Interviewer: The target is a beta-lactamase-inhibitor-like PepSY-like domain-containing protein from Bacteroidota.

Target sequence: MKKIIVFAAATLLAITGIQAQQETAVRKDIKELKKEKKADEKQLRKLEGNDVSVQSKTQFNIDFGNIPNVKWKRNGYFDEAVFTQHGVTKKAFYDFNSQLVGTVMPRQFSDLPASAQKHITTKYSDYKIDRVIMYDDNEFNDMDMYLYGIQFNDEDNYFVELSKADARLILMVKMDGDVSYFKEMKN

Starting binder: QDLYVDYSDPADRETYRRTKRLMRDIKERAEAGVYPSLAELLADARARLAAIFAETGAAPERLADYQRYLARQILIYFARTGLYPV

Modelled complex:
């Protein structure tokens, strides 16, 4: 009992030293970016009418830092940022409040849970595995996401694109390995 | 500011997934008024992150990167919502 109480108190008190320095640095960085965001919002009101919101570009800098060569596009639901990070090309999605909904990035089939790999290779043995992507949800944004023209819940998952002859099939794979039908497309 | 995740490493992959669930739980508990202060919120987040590392066996040297990432994500969120002054 004393050990548990001391541990909890020591944990709270251990927010010192390196931990406090990290928090102080992060707070300062956020305050500087917040000040830049206010200035950018004022400019936005003068420039309103752009295809992609300046607010989304500003928020991207807050979320991901200074990333070079970001390509922006607006679709009917999102402002989309295509960028490269750690050698991987990703796409970030921003909602109507210019808040990050999540990101997509390419993955390998071998990155799926083992049960999902077995399920897909067994049940869809006549299909070619064309592409695997991962959706990385922003846990601090409750906005539901759209991919392949279909809304899905705001949680992490994989999508597996399969093909044979004239058909394309999209499966959704949850992080626990559950595999479900998502969409079928003709081509 | 950004966290590198090695998805080819099962321990790093699992640690990241559990960190994401922790972020959602912290958000929900904060909105429910569980934390009397931002300091107590951050302390809980740090302690639970360390517990995740112990359970997944992730490389101990990665913990600081995860702690910095988690703190940044929390502080960005609360700067936006104003629930705890930043």
């Amino acid at each position: 009992m004393k050990k548990i109480i001391v541990f909890a108190a020591a944990t709270l008190l251990a927010i010192t030293g390196i931990q406090a320095q990290q928090e102080t640095a992060v707070r300062k960085d956020i305050k500087e970016l917040k000040k830049e965001k206010k200035a950018d919002e004022k400019q936005l009101r003068k420039l309103e009418g752009n295809d992609v919101s300046v607010q989304s570009k500003t928020q991207f800098n807050i979320d991901f830092g200074n990333i070079p060569n970001v390509k922006w596009k607006r679709n009917g639901y999102f402002d989309e940022a295509v960028f490269t990070q750690h050698g991987v090309t990703k796409k970030a999605f921003y909602d109507f409040n210019s808040q990050l909904v999540g990101t997509v990035m390419p993955r390998q089939f071998s990155d799926l849970p083992a049960s999902a790999q077995k399920h897909i290779t067994t049940k869809y043995s006549d299909y070619k595995i064309d592409r695997v992507i991962m959706y990385d949800d922003n846990e601090f944004n409750d906005m539901d996401m759209y991919l392949y023209g279909i809304q899905f819940n705001d949680e992490d998952n994989y999508f597996v694109e399969l093909s044979k002859a004239d058909a394309r099939l999209i499966l959704m794979v949850k992080m626990d390995g559950d595999v479900s039908y998502f969409k079928e497309m003709k081509n | 500011q950004d966290l590198y995740v090695d998805y080819s490493d099962p321990a790093d992959r699992e640690t990241y997934r559990r960190t994401k669930r922790l972020m959602r739980d912290i958000k929900e508990r904060a909105e429910a008024g569980v934390y009397p202060s931002l300091a107590e919120l951050l302390a809980d987040a740090r302690a639970r992150l360390a517990a995740i590392f112990a359970e997944t066996g992730a490389a101990p040297e990665r913990l600081a990167d995860y702690q910095r990432y988690l703190a940044r994500q929390i502080l960005i969120y609360f700067a936006r919502t104003g629930l705890y002054p930043v």

Designer: All structures and binding outcomes here are computed, not measured.

Interviewer: With the starting binder as the baseline, what does Y16W do?

Designer: Predicted binding is reduced. Tyr16, in the binder's first helix, lies against target Asp136 and hydrogen-bonds to it. Tryptophan lacks the hydroxyl and only grazes that aspartate, while binder Arg24 loses its salt bridge to target Asp137. The larger ring probably fits this acidic patch poorly.

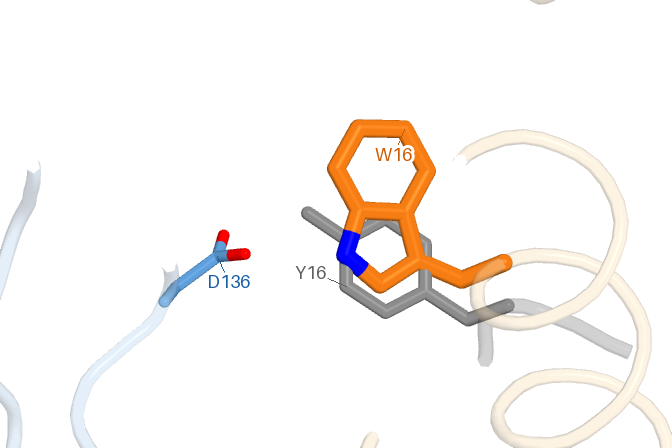
Y16W beside target Asp136, with the old side chain gray, the new one orange and the target blue. In every panel, a dashed line is a polar contact in that particular model; the discussion ignores those that don't recur across predictions.

Interviewer: What about Q1H/A39Y?

Designer: The calculation strongly disfavors it. The binder's N-terminal histidine rests on target Gly65, which glutamine only brushed, and position 39 in the second helix makes no lasting contact either way. The binder shifts, but these contacts don't explain the loss.

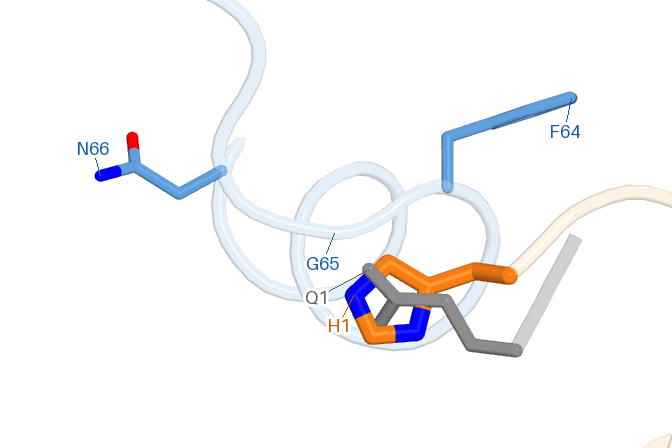
Q1H near target Phe64, Gly65 and Asn66.

Interviewer: And R80T, in the third helix?

Designer: Predicted binding is essentially unchanged, so Arg80 stays. Threonine still hydrogen-bonds to target Gln99, but gives up arginine's packing there and its bond to the backbone of target Phe140. A new backbone hydrogen bond from binder Ala79 to target Lys34 may compensate.

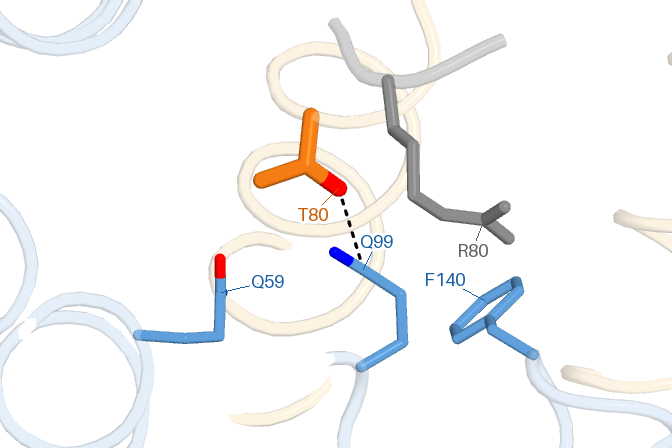
R80T with target Gln59, Gln99 and Phe140.

Interviewer: How does Y4M/Y77V fare?

Designer: It is far less likely to bind, by the model, which cannot place it reliably. In the baseline, the binder's loop residue Tyr4 sits against target His86, and its Tyr77 against target Phe140. Losing either ring contact could be responsible.

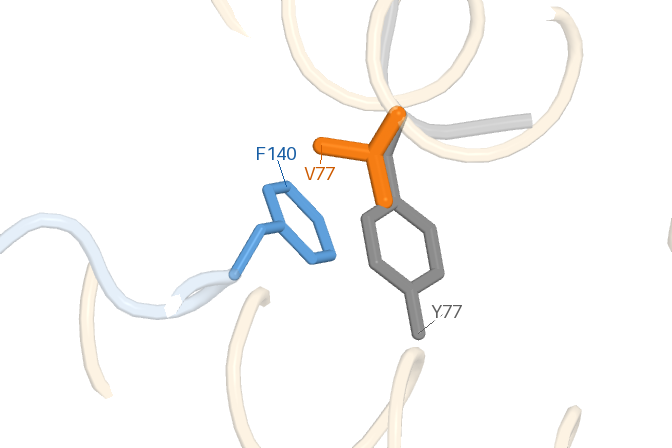
Y77V near target Phe140, with the variant overlaid on the earlier pose.

Interviewer: What happens with Y77M alone?

Designer: Predicted affinity is lower. Methionine still reaches target Phe140 from the third helix, but the binder moves. A flexible chain may support that phenyl ring less well than a flat aromatic one does.

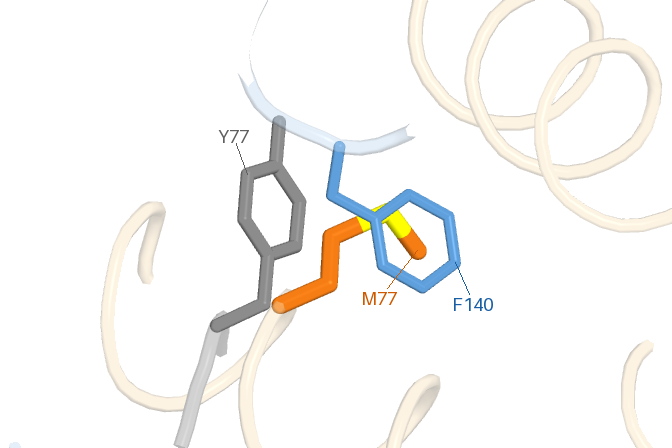
Y77M beside target Phe140.

Interviewer: And A39F/I76Y?

Designer: Predicted binding is sharply reduced. Binder Ile76 nestles against target Ile30 and Ile62, whereas tyrosine keeps only Ile62, and binder Phe39 finds no stable partner. The repositioned binder gains contacts, including a salt bridge from its Arg72 to target Glu36, without recovering. Tyrosine may be too bulky here, though neither mutation is isolated.

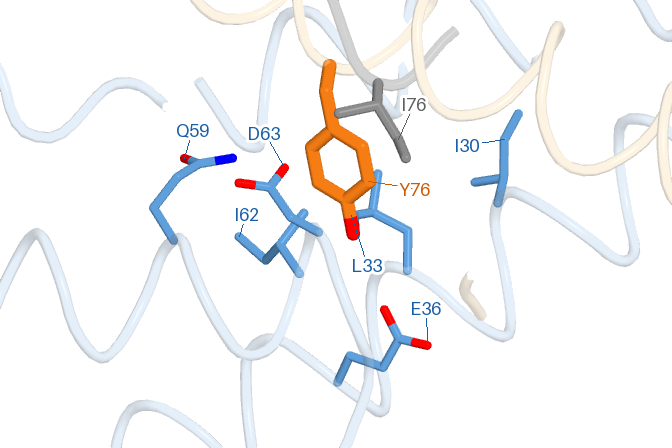
I76Y among target residues including Ile30, Glu36 and Ile62.

Interviewer: What does the charge reversal K20E do?

Designer: It is heavily disfavored, with no dependable bound structure. From the first helix, binder Lys20 forms salt bridges with target Asp136, Glu139 and Asp156, and hydrogen-bonds to the backbone of Asp137. Glutamate would presumably be repelled by that cluster.

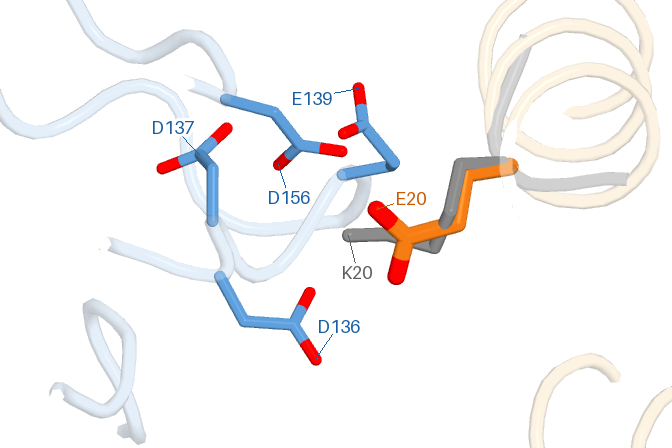
K20E overlaid on the earlier pose, with target Asp136, Asp137, Glu139 and Asp156.

Interviewer: How about A64N?

Designer: The model makes binding less likely. Ala64, in the binder's third helix, just skims target Gln22. Asparagine holds no persistent contact and the binder shifts. So faint a contact offers little explanation.

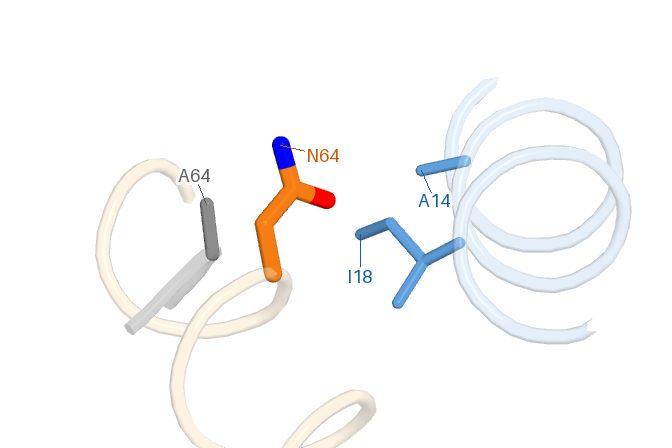
A64N with target Ala14 and Ile18.

Interviewer: And D2L, in the N-terminal loop?

Designer: Predicted affinity is about level, and the baseline stands. Binder Asp2 hydrogen-bonds to target Gln85 and His86, while leucine, in an altered pose, leans on target Asp63. Those hydrogen bonds appear replaceable.

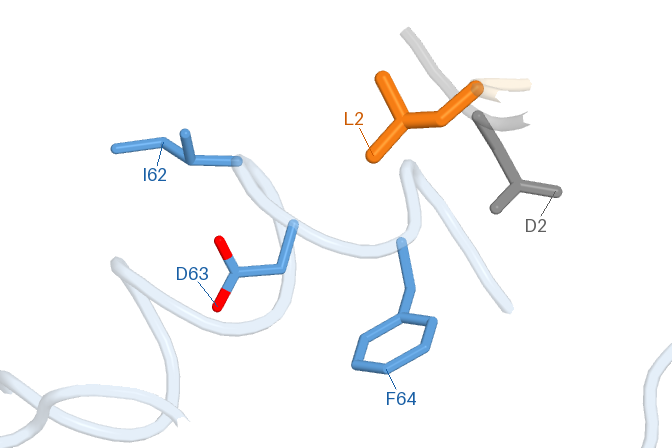
D2L near target Ile62, Asp63 and Phe64, with the old binder overlaid on the new pose.

Interviewer: What comes of K20H/E40K?

Designer: Predicted affinity is much lower, and the binder's placement becomes uncertain. Its Glu40, in the second helix, has no regular target contact to lose. Histidine is shorter than lysine and mostly neutral, so losing Lys20's salt bridges is the likelier cause, though the pair cannot establish that.

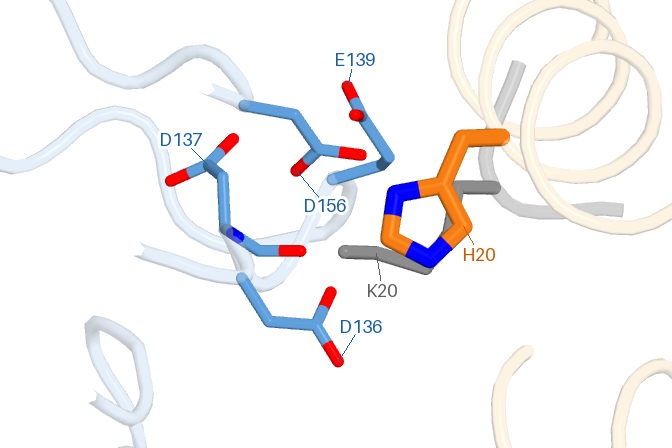
K20H with target Asp136, Asp137, Glu139 and Asp156.

Interviewer: And K20R/K27R?

Designer: The calculation strongly disfavors this variant too, and settles on no convincing pose. Binder Lys27 normally lies against target Phe140 and pairs with target Asp142. Both mutations preserve positive charge, so charge alone seems insufficient. Arginine's longer, broader side chain may fit badly at either site.

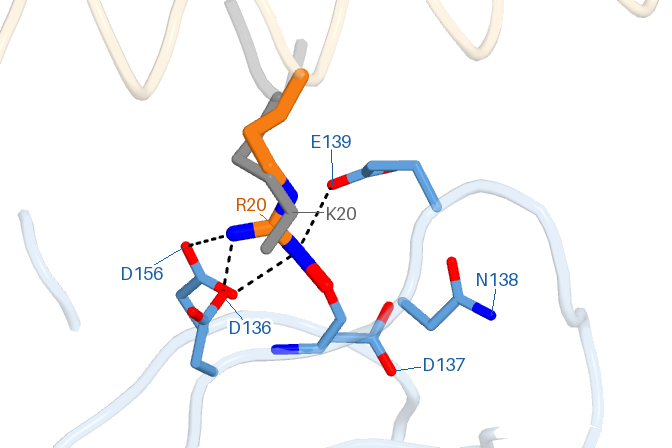
K20R with target Asp136 through Glu139, and Asp156.

Interviewer: What about R17F/I76L?

Designer: Predicted binding is improved, and this becomes the baseline. In the binder's first helix, Arg17 hardly reaches target Met175, but phenylalanine settles against Met134, Asp156 and Met175. Binder Leu76 keeps target Ile62 and lets go of Ile30. As the pose adjusts, binder Tyr7 gains target Met105 and binder Val86 gains target Ile30, while binder Met23 leaves target Glu139. Methionines pack well against aromatic rings, making Phe17 a plausible contributor, but the gain belongs to the pair.

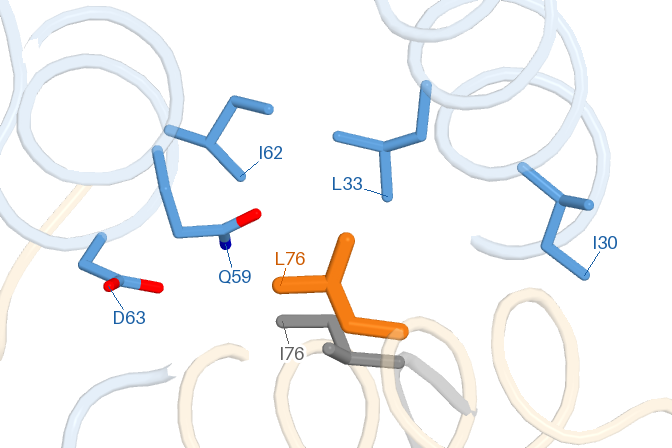
I76L among target residues including Ile30, Leu33 and Ile62.

Interviewer: From that baseline, what does I74R/Y77Q do?

Designer: It is much less likely to bind, by the model. Binder Gln77 abandons target Phe140 and only grazes Ile62. The binder moves so that its Arg74 and Phe78 meet Phe140, but its Gln73 loses that ring and its Arg24 loses a salt bridge to target Glu139. This fits a need for tyrosine at 77, although I74R may also hurt.

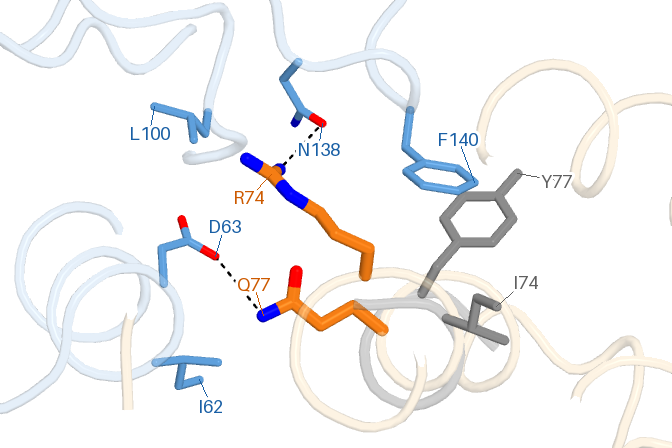
I74R/Y77Q near target Ile62 and Phe140, with the old binder overlaid on the new pose.

Interviewer: How does K20I fare?

Designer: Predicted binding is greatly reduced, with no trustworthy placement. Branched, nonpolar isoleucine can supply none of lysine's salt bridges, and would probably leave the target's clustered carboxylates without their central partner.

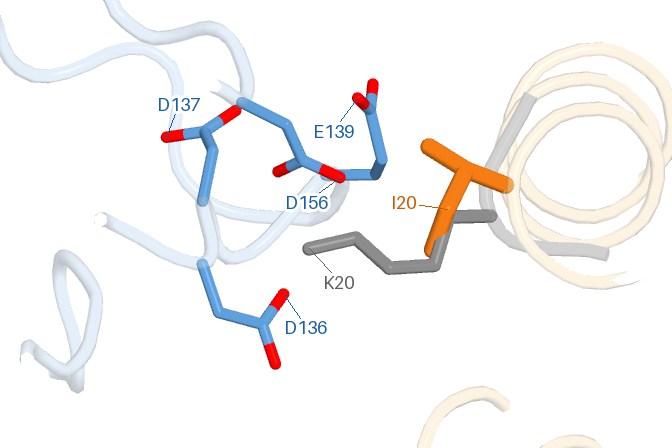
K20I with target Asp136, Asp137, Glu139 and Asp156.

Interviewer: And E40T?

Designer: The calculation shows no real preference, so Glu40 stays. It only brushes target Leu12, and threonine makes no sustained contact. Binder Met23 regains target Glu139 as binder Val86 leaves target Ile30. Position 40 looks peripheral.

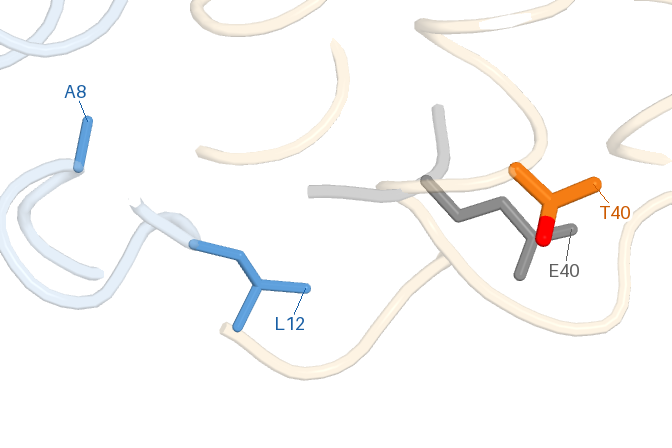
E40T near target Ala8 and Leu12.

Interviewer: What does F78L do?

Designer: Predicted affinity is higher, and the mutation joins the baseline. Neither side chain at this third-helix position consistently touches the target. The binder resettles, bringing its Met23 onto target Glu139 while its Leu75 and Val86 leave target Val26 and Ile30, respectively. Leucine might alter how the binder's helices pack together, but the contacts don't establish a cause.

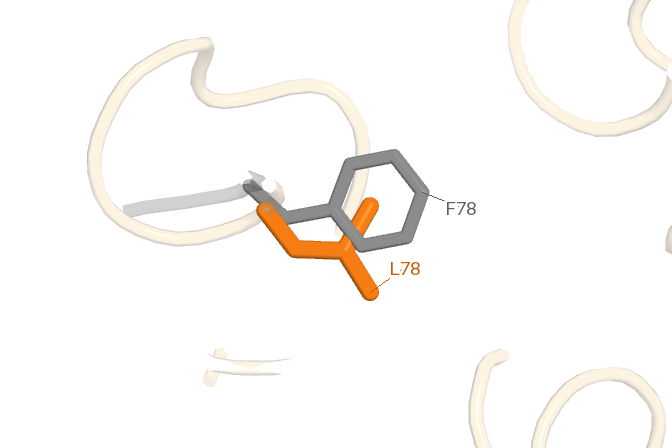
F78L, with no target residue near enough to draw.

Interviewer: What about F17R/R80K?

Designer: It is disfavored by the calculation. Binder Arg17 retains only target Met175, losing Met134 and Asp156, and binder Tyr7 slips off target Met105. Binder Lys80 keeps just the hydrogen bond to target Gln99. Since R80T makes a similar sacrifice with little effect, I suspect the missing phenyl ring, though the mutations aren't separated.

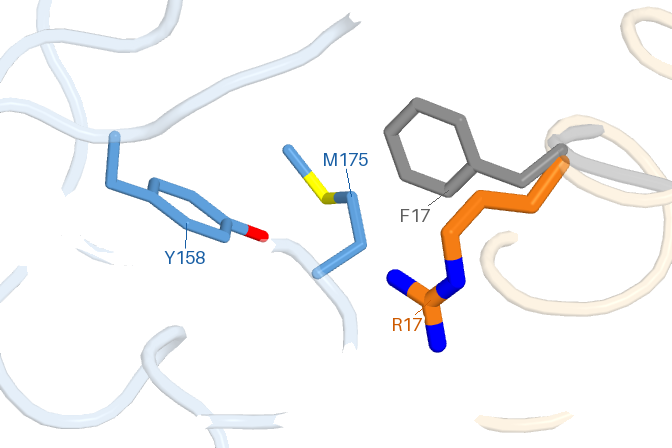
F17R near target Tyr158 and Met175, with the old binder overlaid on the new pose.

Interviewer: And A39D/A71V?

Designer: Predicted binding is much the same, so neither is kept. Binder position 39 still has no steady partner. Val71, in the binder's third helix, gains a contact with target Gln22 as the pose shifts, but that apparently adds little.

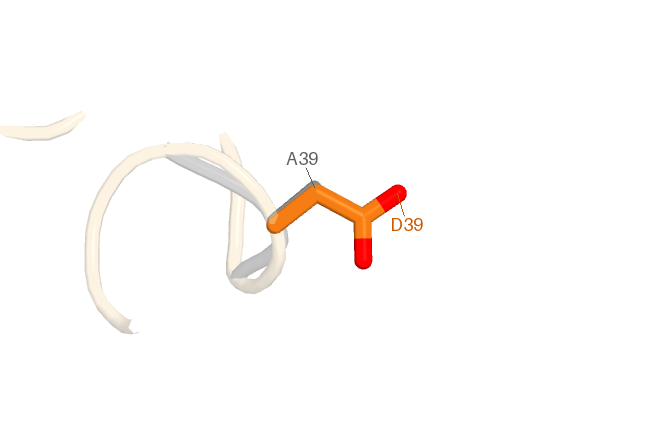
A39D, with the old binder overlaid on the new pose and no target residue near enough to draw.

Interviewer: Which design comes out best overall?

Designer: The one carrying R17F/I76L/F78L. Its predicted binding is greatly improved over the start, and its interface is modelled with confidence.

Its sequence: QDLYVDYSDPADRETYFRTKRLMRDIKERAEAGVYPSLAELLADARARLAAIFAETGAAPERLADYQRYLARQILLYLARTGLYPV

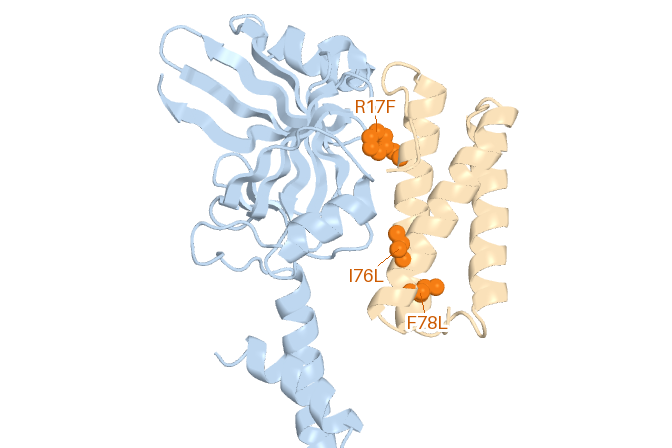
The final complex, with the target pale blue, the binder pale orange and the mutated side chains as orange spheres.

Interviewer: So what does this target want from a binder?

Designer: The predictions favor a first helix that presents positive charges to the target's acidic surface. Binder Lys20 bridges target Asp136, Glu139 and Asp156, supported by binder Arg24 at target Asp137 and Glu139, and binder Lys27 at target Asp142. Binder Tyr16 adds a hydrogen bond to Asp136.

Around those charges, they favor aromatic packing: binder Tyr77 on target Phe140, and probably binder Phe17 alongside Tyr7 on the target's methionines. In the third helix, leucine is preferred to phenylalanine at 78, and binder Leu76 offers an aliphatic partner for target Ile62. Binder positions 2, 40 and 80 each tolerate a substitution.

The predictions argue against replacing Lys20, since every variant that does so fares far worse, even one retaining the charge. They also discourage tryptophan at 16, asparagine at 64, removing the ring at 77 and, less certainly, tyrosine at 76.